# Side-chain replacements in a minibinder against a Roadblock/LAMTOR2 domain

A helix-borne phenylalanine stood out in the largely nonpolar site on the target, a Roadblock/LAMTOR2 domain-containing protein from Parachela. Every structure and outcome described here was computed, and none was measured.

Target sequence, possibly one domain of the protein: MAEELKRSIQEVMKATPGVRGVVIGDRDGVPILRVHDETVPETAFRPGFLSSVGFATDQASKLGHGKARHIISIHERHQMIHFQMDPLILTVIADADANTGILLSLDKELSDVMEAVRIAVQ

Starting 91-residue binder: NVNISEKLLKRIDSLGFPRDELIELIRIMAKMVKLFIDEPGAVFLLGVRKRNIQGKLAVEVTLSFLKKKTGRVTESRVIAIIGPWSPEDAN

Co-folded model of the target and the binder:
């Protein structure tokens, strides 16, 4: 089960230029699955970091413009797209110069993986 | 915790968002990014601005690094983009 899901993630990463990691966590920020190379800093997998994404999207949804479905965080060598997919958080980690527009489609590319994880953690 | 300066508060109030909700979002984004900053003793300022990206609203959070001795900005960069919000998603 987990190895099949990791393989599916690896195929999406291979097809998407500049992607270095994918992390799926729960709303408490506990990592459930992670597939990444060695360039991804360990901080990206910390529950404090991942849970803050959920809090941030909740706050963004209170600004009067509707539900925020993702947040982009920008770091020196990486960009990260954090998708709010209740009760899960999908974080895509990519090179800073990767095509952000392509990265924003990855929640759809990984929707079957995300559904399988959602069922498994019920 | 991240302290919000008086200048930043005036900027926040000028943007027309609910004040407390935007402050908390900025605090969260700053904490997230500080986990990746490797410079001990770095001094920085937070900024926030509205953007219109292809007709859609977004909020940018910025970080400006300062020289400790002069207070001059040495580097500014966007550290987070919230949105853009799609009007279609509200339906």
């Amino acid at each position: 089960m987990a190895e099949e899901l990791k393989r599916s993630i690896q195929e999406v990463m291979k097809a998407t230029p500049g992607v270095r990691g994918v992390v799926i966590g729960d709303r408490d920020g506990v990592p459930i699955l992670r597939v990444h190379d060695e360039t991804v800093p360990e901080t990206a997998f910390r529950p404090g970091f991942l849970s803050s994404v959920g809090f941030a999207t909740d706050q963004a949804s209170k600004l009067g413009h509707g539900k925020a479905r993702h947040i982009i965080s920008i770091h020196e060598r990486h960009q990260m797209i954090h998708f709010q997919m209740d009760p899960l958080i999908l974080t895509v980690i990519a090179d800073a110069d990767a095509n952000t527009g392509i990265l924003l489609s990855l929640d759809k590319e990984l929707s079957d993986v995300m559904e399988a994880v959602r069922i498994a953690v019920q | 915790n991240v302290n919000i300066s008086e200048k930043l508060l005036k900027r926040i109030d000028s943007l027309g968002f609910p004040r407390d909700e935007l402050i908390e979002l900025i605090r969260i984004m700053a904490k997230m990014v500080k986990l990746f900053i490797d410079e001990p003793g770095a001094v920085f300022l937070l900024g926030v601005r509205k953007r219109n990206i292809q007709g859609k609203l977004a909020v940018e959070v910025t970080l400006s690094f300062l020289k400790k001795k002069t207070g001059r900005v040495t580097e500014s960069r966007v550290i987070a983009i919230i949105g853009p919000w799609s009007p279609e998603d509200a339906n």

Initially, the binder's second helix lay along the target surface from Phe49 to Leu63, and its third strand paired with target Ile72 and Ile74. Each trial modified the best design so far, called the incumbent, and was compared with it. Residues belong to the binder unless assigned to the target.

## 1. Pro18→Ala

Pro18→Ala was inferior by the score and was dropped. The loop proline had rested against target Leu63, whereas alanine only grazed target Lys62 and Leu63. The ring probably offered useful nonpolar surface or loop rigidity.

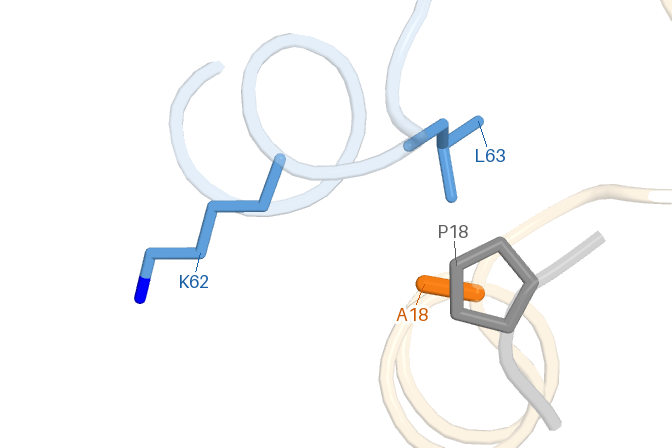
Pro18→Ala, with the old side chain in gray, the new one in orange, and target Lys62 and Leu63 in blue. In every panel, a dashed line is a polar contact in that particular model; the text counts only contacts that most of the models share.

## 2. Pro18→Asp

Pro18→Asp was expected to reduce affinity, so the starting design remained the incumbent. The charged aspartate gave up the contact with nonpolar target Leu63. A new hydrogen bond from Glu21 to target Gln59 and contact between Pro84 and target His70 apparently did not compensate.

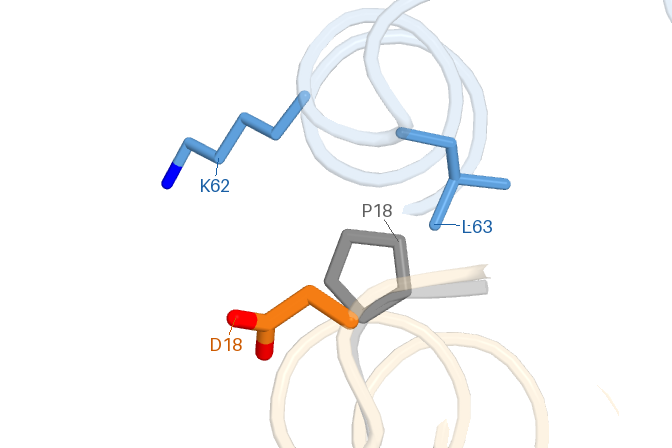
Pro18→Asp with target Lys62 and Leu63.

## 3. Ile28→Glu + Met32→Asp + Ile79→Leu

Ile28→Glu + Met32→Asp + Ile79→Leu was far inferior by the score and was discarded. In the second helix, Glu28 kept isoleucine's neighbours and hydrogen-bonded to target Ser52, but Asp32 lost most of methionine's packing against target Phe49 and Ser52. Leu79 preserved the backbone bond to target Ile74. Placing two carboxylates against a largely nonpolar face was plausibly costly, although no replacement was tested alone.

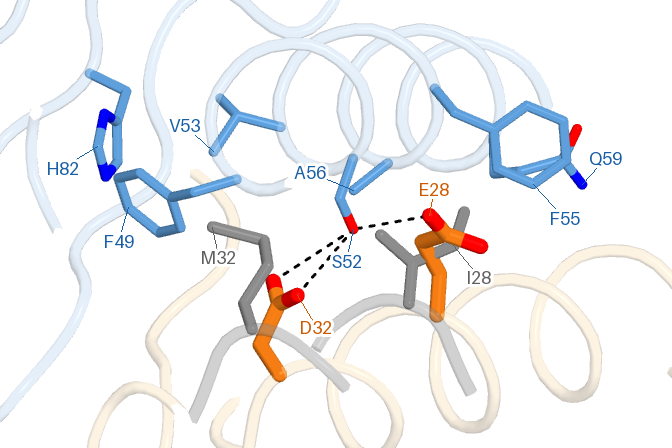
Ile28→Glu + Met32→Asp with target residues including Phe49, Ser52, Phe55 and Ala56.

## 4. Glu21→Tyr

Glu21→Tyr left predicted affinity about the same and was not adopted. This helix position still lay against target Lys62 but lost its backbone hydrogen bond to target Gln59, suggesting that the bond was dispensable or that tyrosine made up for it.

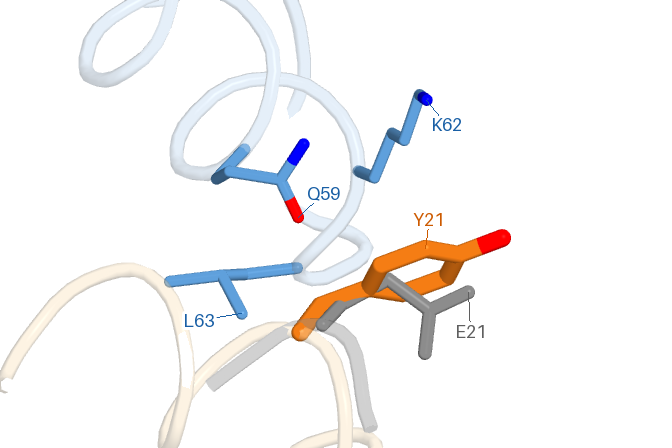
Glu21→Tyr with target Gln59, Lys62 and Leu63.

## 5. Phe65→His

Phe65→His was superior by the score and produced a new incumbent. Neither side chain at this second-strand position touched the target consistently, and Trp85 lost a hydrogen bond to the backbone of target Gly66. The contacts did not explain the gain.

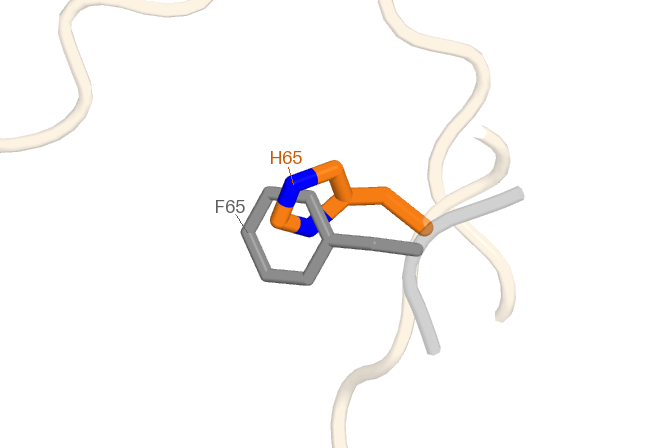
Phe65→His, with no target residue near enough to be drawn.

## 6. Pro18→Asp

On the new incumbent, Pro18→Asp made the design far less likely to bind, by the model, and was rejected. Contact with target Leu63 vanished again. Despite some gains elsewhere, Phe36 also withdrew from target Ala44, and Val78 and Ile81 from target Ile74, so the disturbance may have spread well beyond the loop.

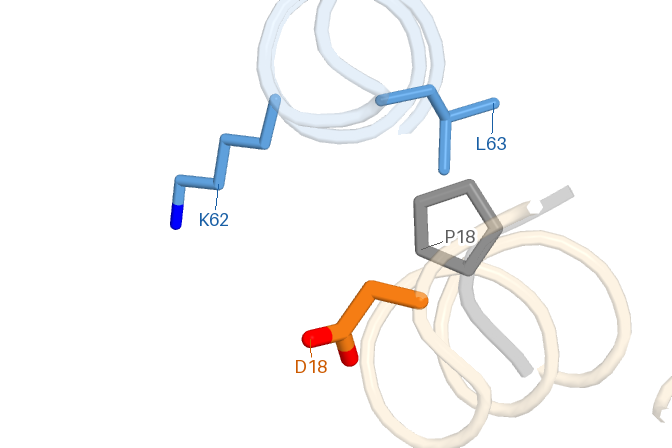
Pro18→Asp alongside target Lys62 and Leu63.

## 7. Pro18→Asp + Phe36→Met + Trp85→Phe

Pro18→Asp + Phe36→Met + Trp85→Phe was about level with the incumbent by the score and was not kept. Asp18 brushed target Leu63. Met36, in the second helix, retained target Phe49 and His75 and added Ser73, but lost target Pro41, Thr43, Ala44 and Met80. Loop residue Phe85 stayed against target Ala60, His65 and Ala68. Something in the combination seemed to offset the aspartate's earlier penalty, but the contacts did not reveal what.

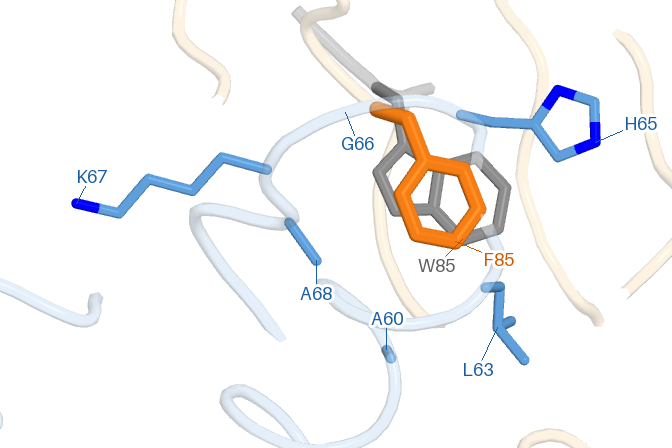
Trp85→Phe with target residues including Ala60, Leu63, His65 and Ala68.

## 8. Val33→Leu

Val33→Leu was expected to reduce affinity and was set aside. Valine had packed from the second helix against target His75, while leucine, although larger, only skimmed target Ser73 and His75. Shape perhaps mattered more here than added nonpolar bulk.

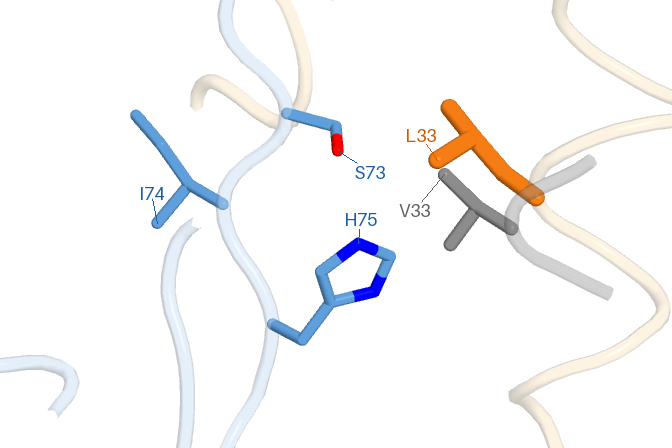
Val33→Leu with target Ser73, Ile74 and His75.

## 9. Leu35→Lys

With Leu35→Lys the design was inferior by the score, and the incumbent stood. Leucine at this helix position had touched target Thr43 and Phe49, but lysine kept only the threonine. The target's aromatic ring was probably better covered by a branched hydrocarbon than by a flexible, charged chain.

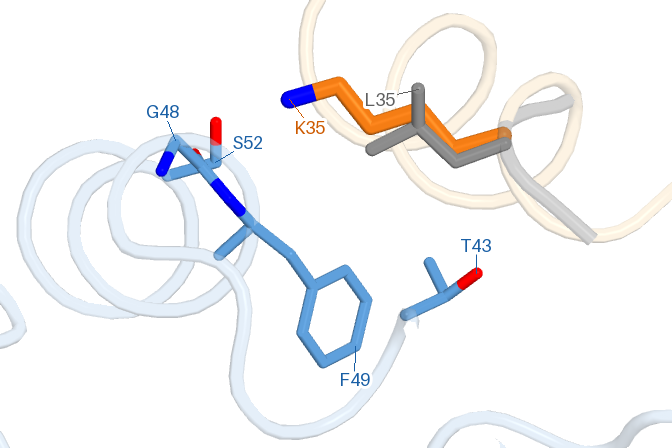
Leu35→Lys with target Thr43, Gly48, Phe49 and Ser52.

## 10. Phe36→Leu

Phe36→Leu made binding less likely, by the model, and was not retained. Phenylalanine had occupied a pocket formed by target Pro41, Thr43, Ala44, Phe49, His75 and Met80. Leucine reached only target Thr43, Phe49 and His75, which suggested that it filled the space less well despite being nonpolar.

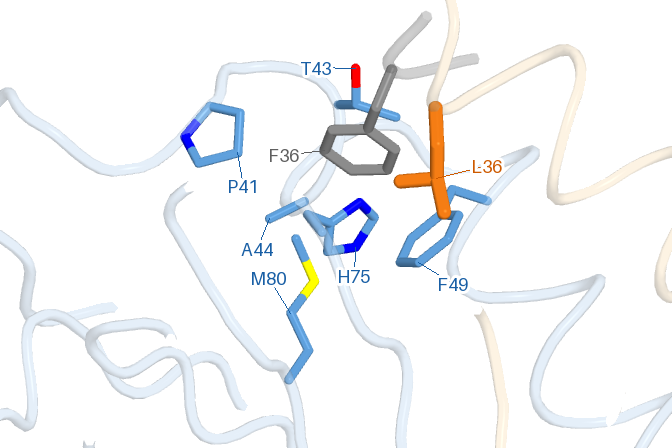
Phe36→Leu with target Pro41, Thr43, Ala44, Phe49, His75 and Met80.

## 11. Val33→Gln + Phe36→His + Leu57→Ser

Val33→Gln + Phe36→His + Leu57→Ser was expected to reduce affinity greatly and was discarded. Gln33 hydrogen-bonded to target His75 and the backbone of target Ile74. However, His36 had no lasting hold on the pocket, second-strand Ser57 scarcely reached target His65, and Leu35 left target Thr43 and Phe49. New polar bonds seemingly could not replace the lost packing, though each replacement's share was unresolved.

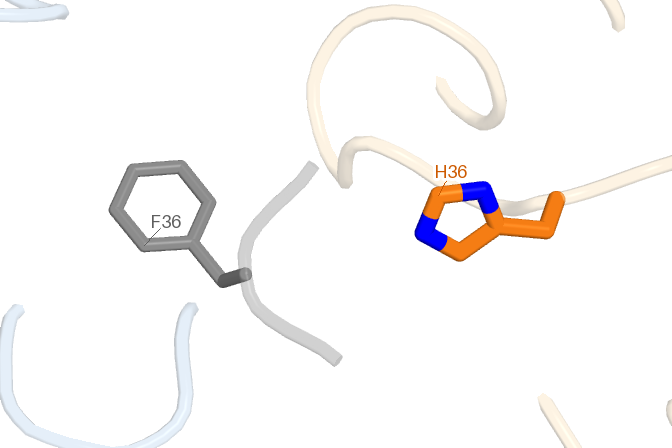
Phe36→His, with the old binder overlaid on the new pose and no target residue near enough to be drawn.

## 12. Glu88→Asp

Glu88→Asp made little difference by the score, leaving the incumbent in place. The loop glutamate had made only glancing contact with target Arg69, so the shorter aspartate probably sacrificed little in losing it.

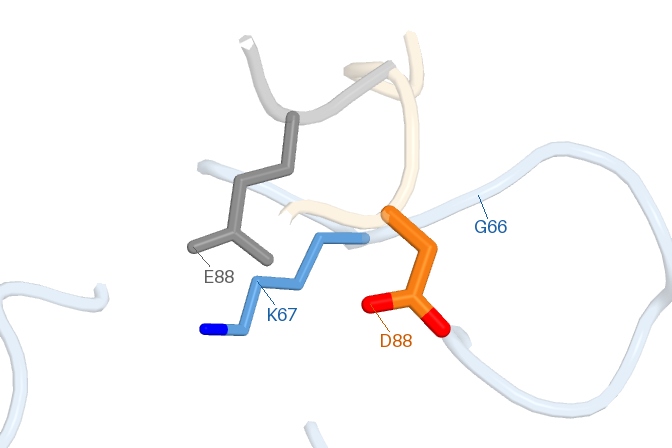
Glu88→Asp with target Gly66 and Lys67, the old binder overlaid on the new pose.

## 13. Lys34→Pro + Lys56→Met + Leu66→Glu

Lys34→Pro + Lys56→Met + Leu66→Glu was expected to enhance affinity, and all three were carried forward. None of the old residues had engaged the target steadily, nor did Pro34 in the helix or Glu66 in the second strand. Met56, also in that strand, settled against target Arg69, where a neutral chain would avoid lysine's charge repulsion.

The binder also shifted on the target. Lys67 gained a salt bridge to target Glu76 and Glu21 a hydrogen bond to target Gln59, while Met29 left target Ile71. The benefit could not be assigned to any one replacement.

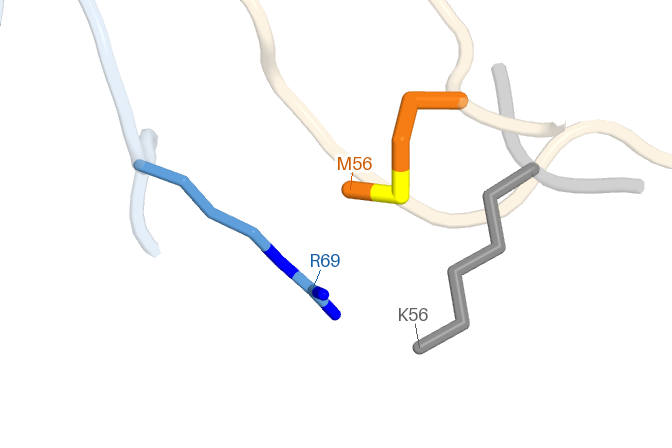
Lys56→Met with target Arg69, the old binder overlaid on the new pose.

## 14. Ser76→Ala

Ser76→Ala was far inferior by the score and was rejected. The third-strand serine had both touched and hydrogen-bonded to target His75. Alanine lacks the hydroxyl, which may have helped position the strand, but the variant could not be placed reliably on the target, so its contacts remained unknown.

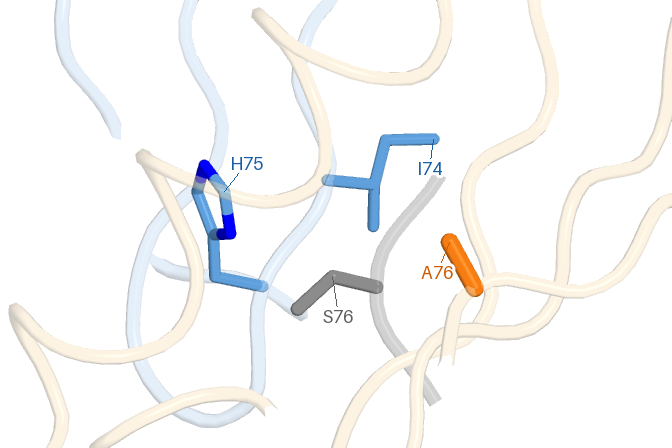
Ser76→Ala with target Ile74 and His75, the variant overlaid on the earlier design's pose.

## 15. Leu25→Ile + Phe36→Leu + Ile53→Leu

The design carrying Leu25→Ile + Phe36→Leu + Ile53→Leu was less likely to bind, by the model, and was dropped. Helix residue Ile25 exchanged target Ala56 for Leu63, and Leu36 exchanged target Pro41 for Ala44. In the first strand, Leu53 lost a faint contact with target Leu104. The result agreed with that of Phe36→Leu alone, although leucine kept more of the pocket here and the other replacements may have contributed.

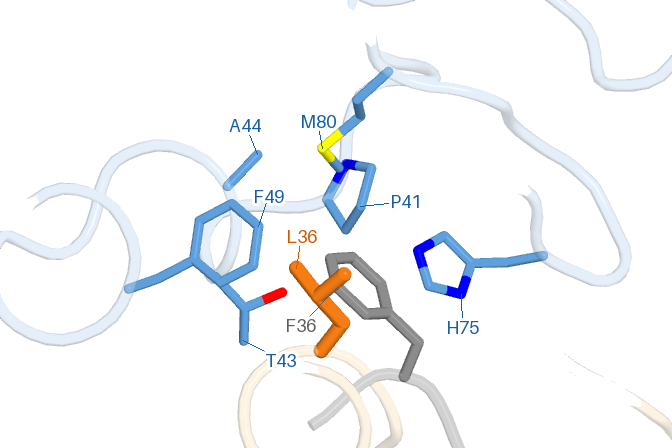
Phe36→Leu among target Pro41, Thr43, Ala44, Phe49, His75 and Met80.

## 16. Leu46→Glu

Leu46→Glu was superior by the score and was adopted. Neither residue at this first-strand position made persistent contact with the target. Elsewhere, Met32 moved from target Phe49 to Ser52 and Val53, Asp38 replaced Phe36 in packing against target Thr43, and Met56 left target Arg69. The effect was presumably indirect, and these contacts gave no clear cause.

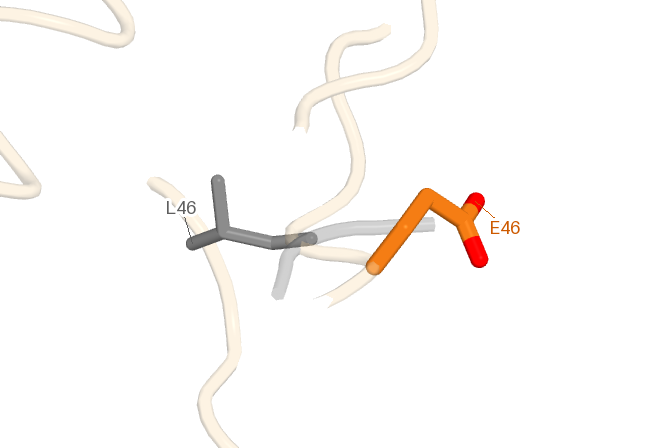
Leu46→Glu, with no target residue close enough to appear.

## The final design and what the predictions favored

The best design came from trial 16 and carried Lys34→Pro + Leu46→Glu + Lys56→Met + Phe65→His + Leu66→Glu. It was far superior to the start by the score, and its interface was predicted with confidence.

Final sequence: NVNISEKLLKRIDSLGFPRDELIELIRIMAKMVPLFIDEPGAVFLEGVRKRNIQGMLAVEVTLSHEKKKTGRVTESRVIAIIGPWSPEDAN

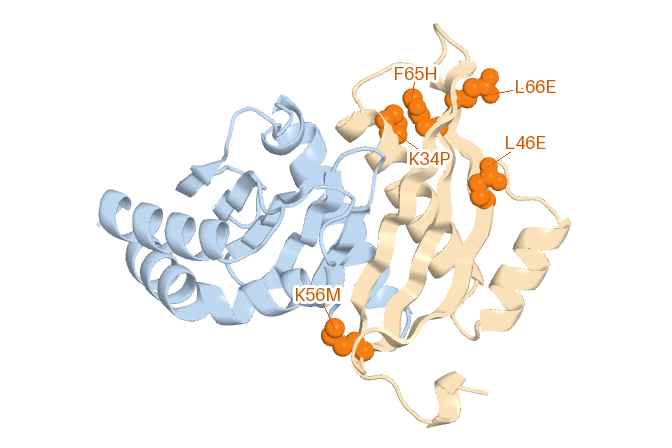
The whole final complex, with the target in pale blue, the binder in pale orange, and side chains that differ from the start as orange spheres.

The predictions favored a nonpolar helix face, with Leu25, Ile28 and Met32 along the target helix from Ser52 to Ala60, Leu35 on target Phe49, and aromatic Phe36 in the adjoining pocket. Valine was preferred to leucine at position 33. Nonpolar Phe17, Pro18, Leu57 and Ile82 covered the patch around target Leu63 and His65.

Polar contacts completed the modelled interface. In a register shifted from the start, Arg77, Ile79 and Ile81 paired through their backbones with the target strand from Arg69 to Ile74. Ser76 hydrogen-bonded to target His75, and salt bridges joined Asp38 to target Arg46 and Arg72 to target Glu76.

The predictions disfavored removing the hydroxyl at position 76, placing lysine at 35 or leucine at 36, and replacing Pro18 alone with alanine or aspartate. Combinations that made the helix face polar also fared badly. All retained replacements arose at positions without steady target contact, so the predictions favored preserving the main contact residues while varying the structure behind them.